The target is the mini-circle protein of Actinomycetes, and the sequence used here may be just one domain of it. Its binding site combines helical surface with loops and mixes charged and aromatic side chains.

Target sequence: MPDNQIRNGTERLIIENLLDHNREALIETVRGLTEAQARRRLVASLTTPISLIKHAAGAERIWFQRFWAGLEESECDGYSRRDEGTFTVTDDESLADVIAEFQRASQKSREIAAGFDLDDTKDNPREGTVSMRWTLLAMIQEFARHAGHGDILREQIDRPTPRNPHAEMEAPGPAT

Starting design, a 74-residue minibinder: LYRYYRAFRGKSPDELRARFRAALLSAGYAEDDEDFRNGMDDLERAVARYADDGESEDELMARLYRLAHIFFSI

Computed backbone of the complex, before any changes:
Amino acid sequence: MPDNQIRNGTERLIIENLLDHNREALIETVRGLTEAQARRRLVASLTTPISLIKHAAGAERIWFQRFWAGLEESECDGYSRRDEGTFTVTDDESLADVIAEFQRASQKSREIAAGFDLDDTKDNPREGTVSMRWTLLAMIQEFARHAGHGDILREQIDRPTPRNPHAEMEAPGPAT
Amino acid sequence: LYRYYRAFRGKSPDELRARFRAALLSAGYAEDDEDFRNGMDDLERAVARYADDGESEDELMARLYRLAHIFFSI
Repeated sequence: MPDNQIRNGTERLIIENLLDHNREALIETVRGLTEAQARRRLVASLTTPISLIKHAAGAERIWFQRFWAGLEESECDGYSRRDEGTFTVTDDESLADVIAEFQRASQKSREIAAGFDLDDTKDNPREGTVSMRWTLLAMIQEFARHAGHGDILREQIDRPTPRNPHAEMEAPGPAT
Repeated sequence: LYRYYRAFRGKSPDELRARFRAALLSAGYAEDDEDFRNGMDDLERAVARYADDGESEDELMARLYRLAHIFFSI
């Protein structure tokens, strides 16, 4: 990826650029994976490379479409319920589809955010009074964290195949 | 999120209901909030798979970790 980070400029320009950087970093963790690789269960939890991207799309929609724009679930441009559906990838959803949904949700978030000043506030039932500034920074935190999770999963997927393929099958499972 | 994963390990279905409900309240979800109801519904489905359908404790923990991710992060 080209290094186009903005490290000097207005606060809003820097924040929005860093958010976009982390949106791309998350997508990069899955770029080039096969459908099977994207769904490998490499940890004890249900976390997979593709499910992290699915979750990111849901987070975009929950915070920008449902909360900031005030859209009802039926008015959102994709899945926007805070429930298991934001993390669940069906066999009918390809990796390309899930990436496209995240990018589409991200674009709608940019459009919605452009309608607010950083200091604009809104009351959230869970978080209390929050600002647009806080929301953008919280999304940076969320996506950076999940890009890190994705990097570790990708490392396991990209490992060279050993000469004795049974060595990989004998690796102990994670503790619970 | 990791602390919730550990807090749920080894608990009975009744203990899980109580702990998850308390965690939702502590996280700021009101009992009449759509998200609170979604969370308790998802928990009941996970518990039913374990208690009624015979899923392993490891699968229950995997589902509980996912719920913690959904409800206790941003």

Every structure here is computed, and every verdict on binding is drawn from those models rather than from measurement. Each step mutates the working design, the best so far, and is compared with it. Mutations always refer to the binder.

## Step 1: positions 29 and 62

Does p.Tyr29His/p.Ala62Val reduce binding to the target?

Prediction: Yes, it reduces it greatly. The binder's loop residue Tyr29 lies against target Arg82 and Arg126 and hydrogen-bonds to the latter. Histidine keeps only the packing on Arg126. In binder helix 4, valine meets target Ser45 and Leu46 just as alanine does. Binder Glu34 also loses its salt bridge to target Arg81. The shorter ring at 29 is a plausible cause, but either mutation could contribute.

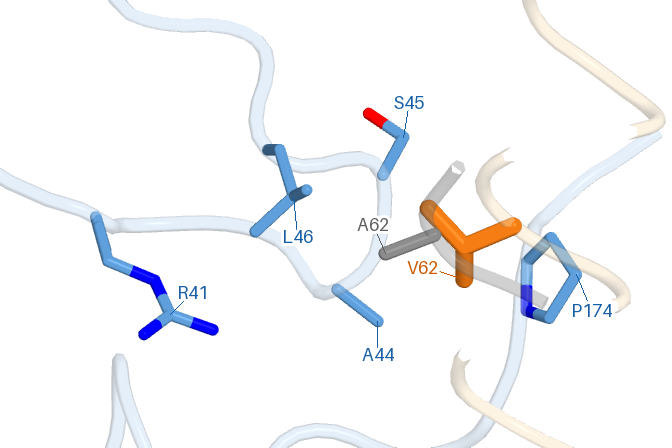
Binder p.Ala62Val beside target Ser45 and Leu46, with the old side chain gray, the new one orange and target residues blue. These views use one predicted model apiece and draw its polar contacts as dashes; only those that persist from model to model count as bonds in the text.

## Step 2: positions 5 and 58

How does p.Tyr5Phe/p.Asp58Gly affect complex formation?

Prediction: It leaves complex formation essentially unaffected. These positions, in binder helices 1 and 4, have no lasting contact with the target before or after, which probably explains the indifference. The working design stays.

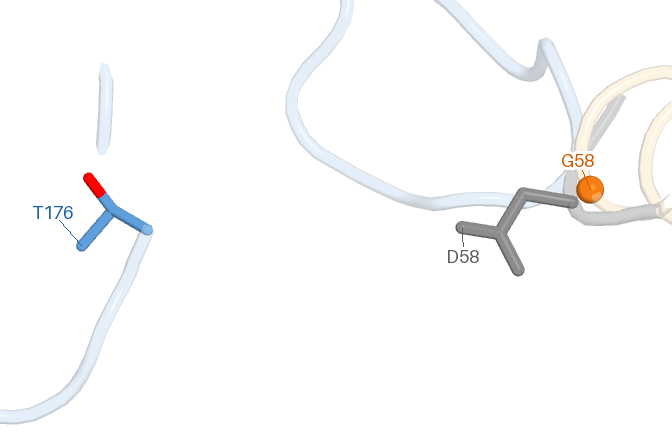
Binder p.Asp58Gly with target Thr176.

## Step 3: positions 1 and 27

Does the p.Leu1Trp/p.Ala27Pro variant outperform the working design at binding?

Prediction: No, they perform alike. Tryptophan gives up the contact that binder Leu1 makes with target Arg145, while proline in helix 2 rests on target Arg126, which alanine only grazes. Binder Tyr29 slips off target Arg82 but keeps its hydrogen bond. These changes may be minor or may cancel, and neither mutation is kept.

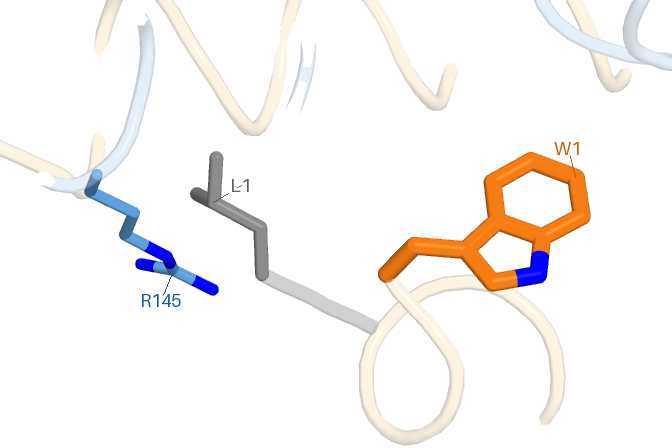
Binder p.Leu1Trp with target Arg145.

## Step 4: positions 28 and 66

Does p.Gly28Tyr/p.Arg66Phe weaken binding?

Prediction: Yes, by a large margin. In binder helix 4, Arg66 lies on target Leu46 and Phe87 and forms a salt bridge with Glu84. Phenylalanine keeps the packing and adds target Thr47, but cannot make the bridge. The new loop tyrosine settles on target Arg126, while neighbouring binder Tyr29 loses both its hydrogen bond there and its contact with target Arg82. Crowding in this loop may matter, though the two mutations cannot be separated.

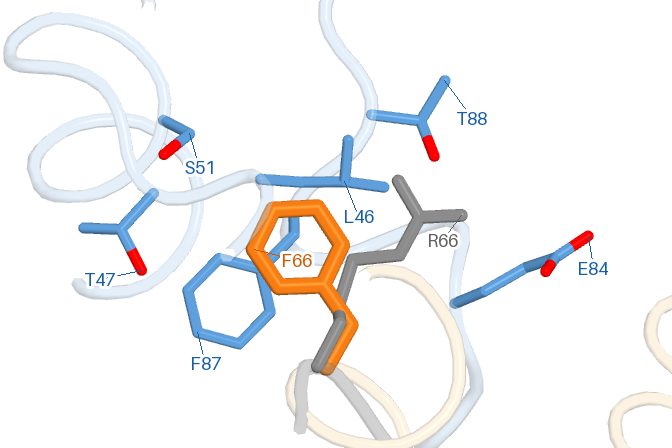
Binder p.Arg66Phe among target Leu46, Thr47, Glu84 and Phe87.

## Step 5: position 74

What does p.Ile74Pro do to complex formation?

Prediction: Complex formation is about as favourable as before. The binder's terminal Ile74 nestles against target Trp63, Ala138 and Glu142. Proline loses that packing, but the backbone at binder positions 73 and 74 now hydrogen-bonds to target Arg82. The tail seems able to trade one attachment for another. The working design keeps isoleucine.

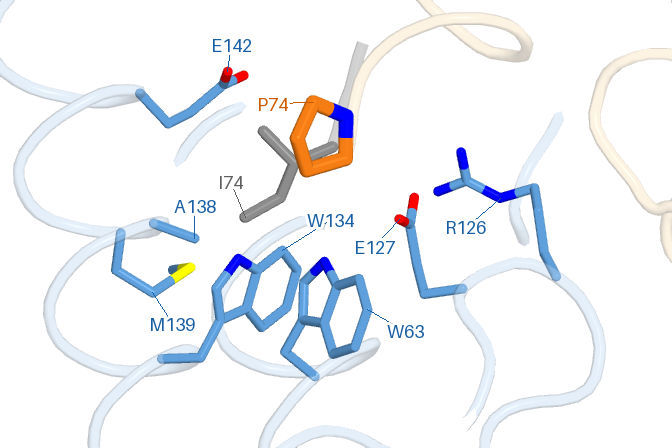
Binder p.Ile74Pro near target Trp63, Ala138 and Glu142.

## Step 6: positions 71 and 74

Does p.Phe71Tyr/p.Ile74Pro bind better than the working design?

Prediction: No, they perform alike. At the end of binder helix 4, tyrosine adds a hydrogen bond to the backbone of target Arg82 but loses phenylalanine's packing on Asp83. Pro74 only brushes the target. Since proline alone is neutral, the added hydroxyl appears tolerated without being useful. Neither is kept.

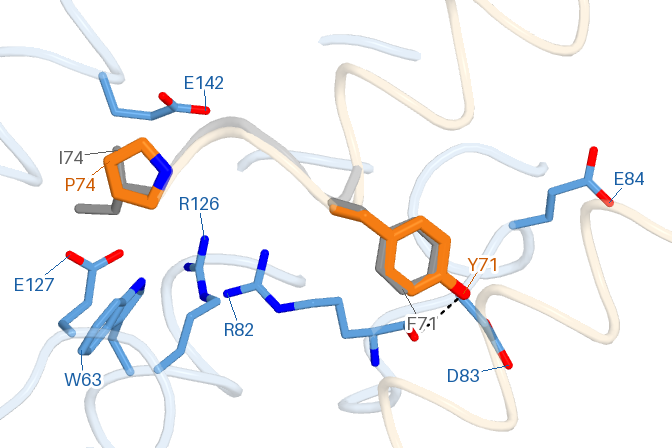
Binder p.Phe71Tyr/p.Ile74Pro with target Trp63, Arg82, Asp83 and Arg126.

## Step 7: position 74

Does p.Ile74Val reduce binding?

Prediction: No, binding holds. The smaller valine still touches target Trp63 but no longer reaches Ala138 or Glu142, and its backbone hydrogen-bonds to target Trp63, Arg82 and Arg126. Backbone bonds may again compensate for lost packing. The working design is unchanged.

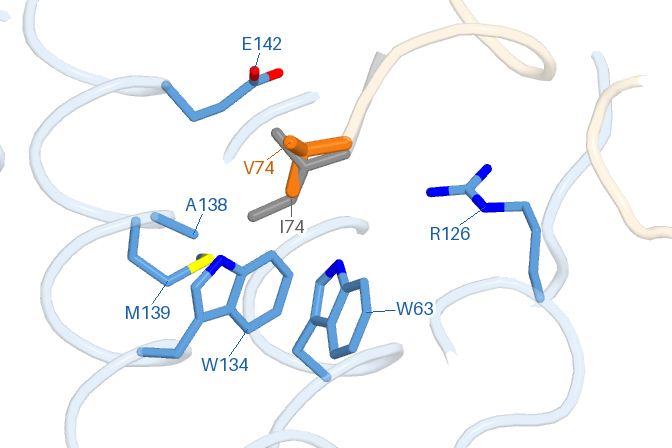
Binder p.Ile74Val near target Trp63, Arg126, Ala138 and Glu142.

## Step 8: positions 29 and 74

What is the effect of p.Tyr29Ile/p.Ile74Phe on complex formation?

Prediction: Complex formation is disfavoured. Isoleucine at 29 touches target Arg126 but cannot hydrogen-bond to it, and the contact with Arg82 goes. Phe74 rests on target Glu142 alone. In binder helix 3, Glu34 and Asn38 lose links to target Arg81 and Arg82, respectively. The loss of tyrosine echoes step 1, although the bulky terminal ring may share the blame.

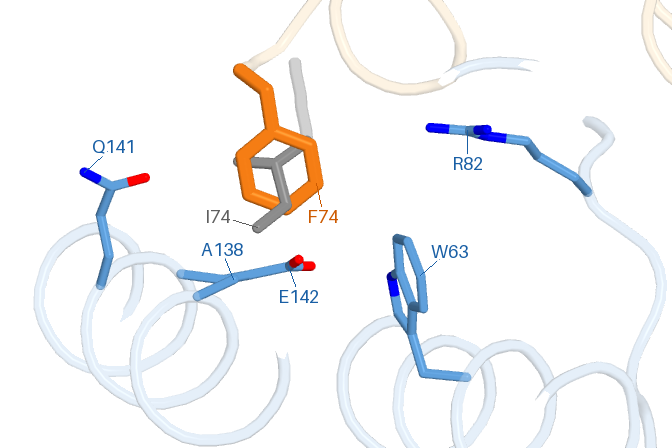
Binder p.Ile74Phe near target Trp63, Ala138 and Glu142, with the old binder laid onto the new pose.

## Step 9: position 69

Does the p.His69Glu variant outperform the working design?

Prediction: Yes, it outperforms it. In binder helix 4, His69 sits against target Phe87 and His146 and hydrogen-bonds to His146. Glutamate preserves all of this and adds a salt bridge to target Arg145. That charge pairing is the likeliest source of the gain, though binder Arg66 also picks up a hydrogen bond to the backbone of target Leu46. Glu69 enters the working design.

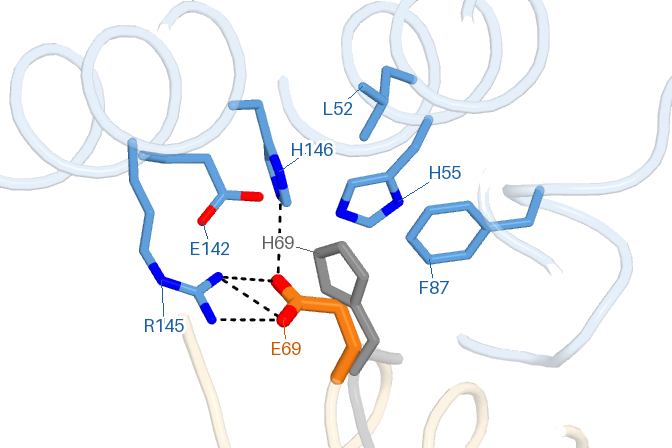
Binder p.His69Glu with target Phe87, Arg145 and His146.

## Step 10: positions 29 and 66

Does p.Tyr29Val/p.Arg66Ala reduce binding?

Prediction: Yes, it reduces it. Valine at 29 retains only packing on target Arg126. Alanine at 66 still touches target Leu46 and Phe87 but loses arginine's hydrogen bond to the Leu46 backbone. Each mutation removes a polar link, so this step cannot say which matters more.

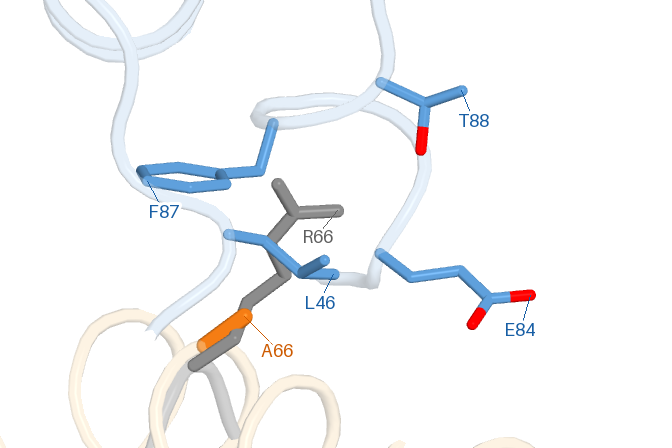
Binder p.Arg66Ala beside target Leu46 and Phe87.

## Step 11: positions 18 and 66

How does p.Ala18Val/p.Arg66Gln affect complex formation?

Prediction: Complex formation is favoured. Position 18, in binder helix 2, makes no steady contact with the target as either residue. Glutamine at 66 keeps the packing on target Leu46 and Phe87 and drops the hydrogen bond to the Leu46 backbone. The contacts do not explain the gain, and neither mutation can take sole credit, but a positive charge at 66 appears dispensable. Both join Glu69 in the working design.

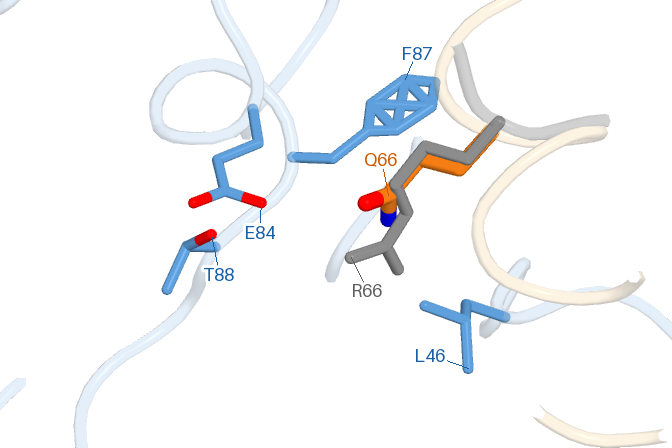
Binder p.Arg66Gln beside target Leu46 and Phe87.

## Step 12: positions 27 and 69

Does p.Ala27His/p.Glu69Arg bind better than the working design?

Prediction: No, it underperforms. Histidine at 27, like alanine, only skims target Arg126. Arginine at 69 stays on target Phe87 and hydrogen-bonds to Thr47, but abandons Arg145 and His146. The binder shifts, and its Tyr29 and Phe71 lose their hydrogen bonds to target Arg126. Reversing the charge beside target Arg145 is the more likely cause.

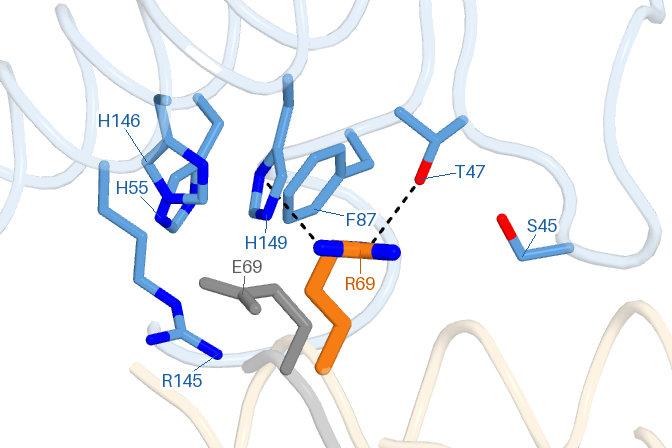
Binder p.Glu69Arg among target Thr47, Phe87, Arg145 and His146.

## Step 13: position 42

Does p.Asp42Pro weaken binding?

Prediction: Yes, it weakens it. In binder helix 3, Asp42 touches target Asp83 and Glu84 and hydrogen-bonds to the Glu84 backbone, despite their like charges. Proline keeps only the packing on Glu84. Along the same helix, binder Glu34 and Asp35 lose salt bridges to target Arg66 and Arg82, respectively. Proline lacks the amide hydrogen a helix relies on, so it may distort this whole stretch.

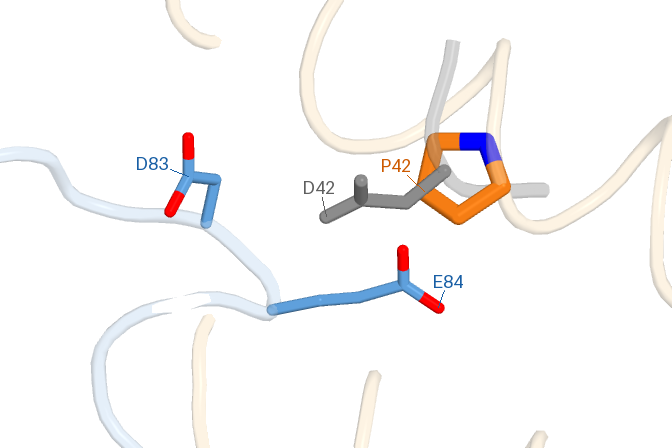
Binder p.Asp42Pro beside target Asp83 and Glu84.

## Step 14: positions 35 and 69

What does p.Asp35Glu/p.Glu69Gly do to complex formation?

Prediction: Complex formation is disfavoured. Glutamate at 35, in binder helix 3, preserves aspartate's packing and salt bridge with target Arg82. Glycine at 69 gives up every contact, including those with target Phe87, Arg145 and His146, and may loosen helix 4. Position 69 is therefore the stronger suspect.

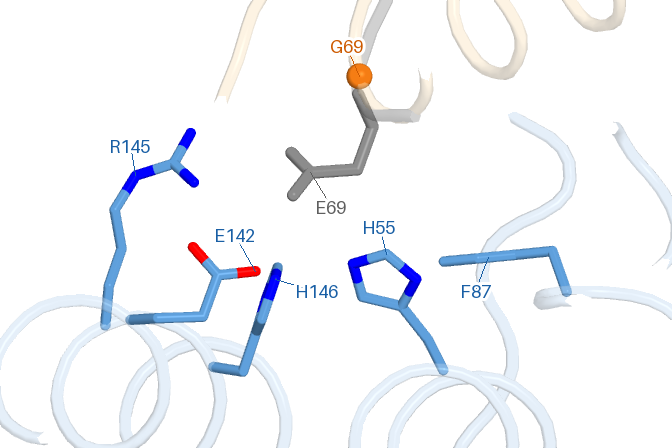
Binder p.Glu69Gly near target Phe87, Arg145 and His146.

## Step 15: positions 69 and 71

Does the p.Glu69Ala/p.Phe71Tyr variant outperform the working design?

Prediction: No, it falls short. Alanine touches target Phe87 but cannot bond to Arg145 or His146. Tyr71 again hydrogen-bonds to the backbone of target Arg82, an exchange tolerated in step 6. Because alanine suits helices well, the result points to the missing carboxylate more than to helix stability.

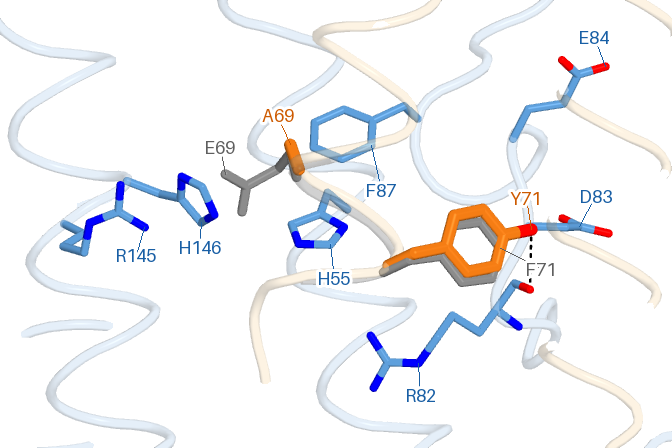
Binder p.Glu69Ala/p.Phe71Tyr with target Arg82, Phe87, Arg145 and His146.

## Step 16: position 29

Does p.Tyr29Val reduce binding?

Prediction: Yes, it reduces it. Valine touches target Arg126 but loses the hydrogen bond and the packing on Arg82. This single mutation shows a cost for replacing tyrosine, which could also account for step 10. Since step 3 loses the Arg82 contact without penalty, the hydrogen bond may be the more valuable part.

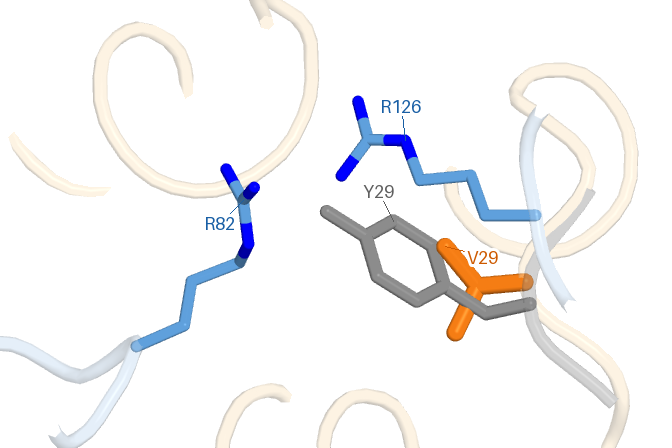
Binder p.Tyr29Val with target Arg82 and Arg126.

## What the target wants

The best design is the one from step 11, carrying p.Ala18Val/p.Arg66Gln/p.His69Glu. It is predicted to bind far better than the starting design, and its interface is modelled with confidence.

Final sequence: LYRYYRAFRGKSPDELRVRFRAALLSAGYAEDDEDFRNGMDDLERAVARYADDGESEDELMARLYQLAEIFFSI

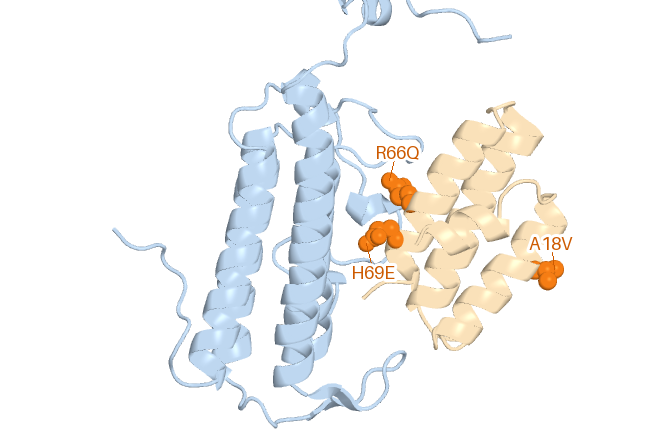
The final complex, with the target pale blue, the binder pale orange and side chains that differ from the start as orange spheres.

The predictions favour glutamate at binder position 69, pairing with target Arg145 and hydrogen-bonding to His146, and tyrosine at 29, reaching target Arg126 and Arg82. They also favour an intact helix 3, where binder Glu34, Asp35, Asn38 and Asp42 make polar links to target Arg66 and the stretch from Arg81 to Glu84.

Binder Ile70 and Phe71 supply nonpolar packing against target Arg82 and Asp83, although position 70 is untested. At binder position 66, glutamine covers target Leu46 and Phe87, but its benefit is seen only together with Val18. The binder's tail is more forgiving, with isoleucine, valine and proline at 74 performing alike.

The predictions argue against shorter side chains at binder position 29, proline at 42, and a positive or very small residue at 69. They also counsel caution over combining aromatic rings at 28 and 66.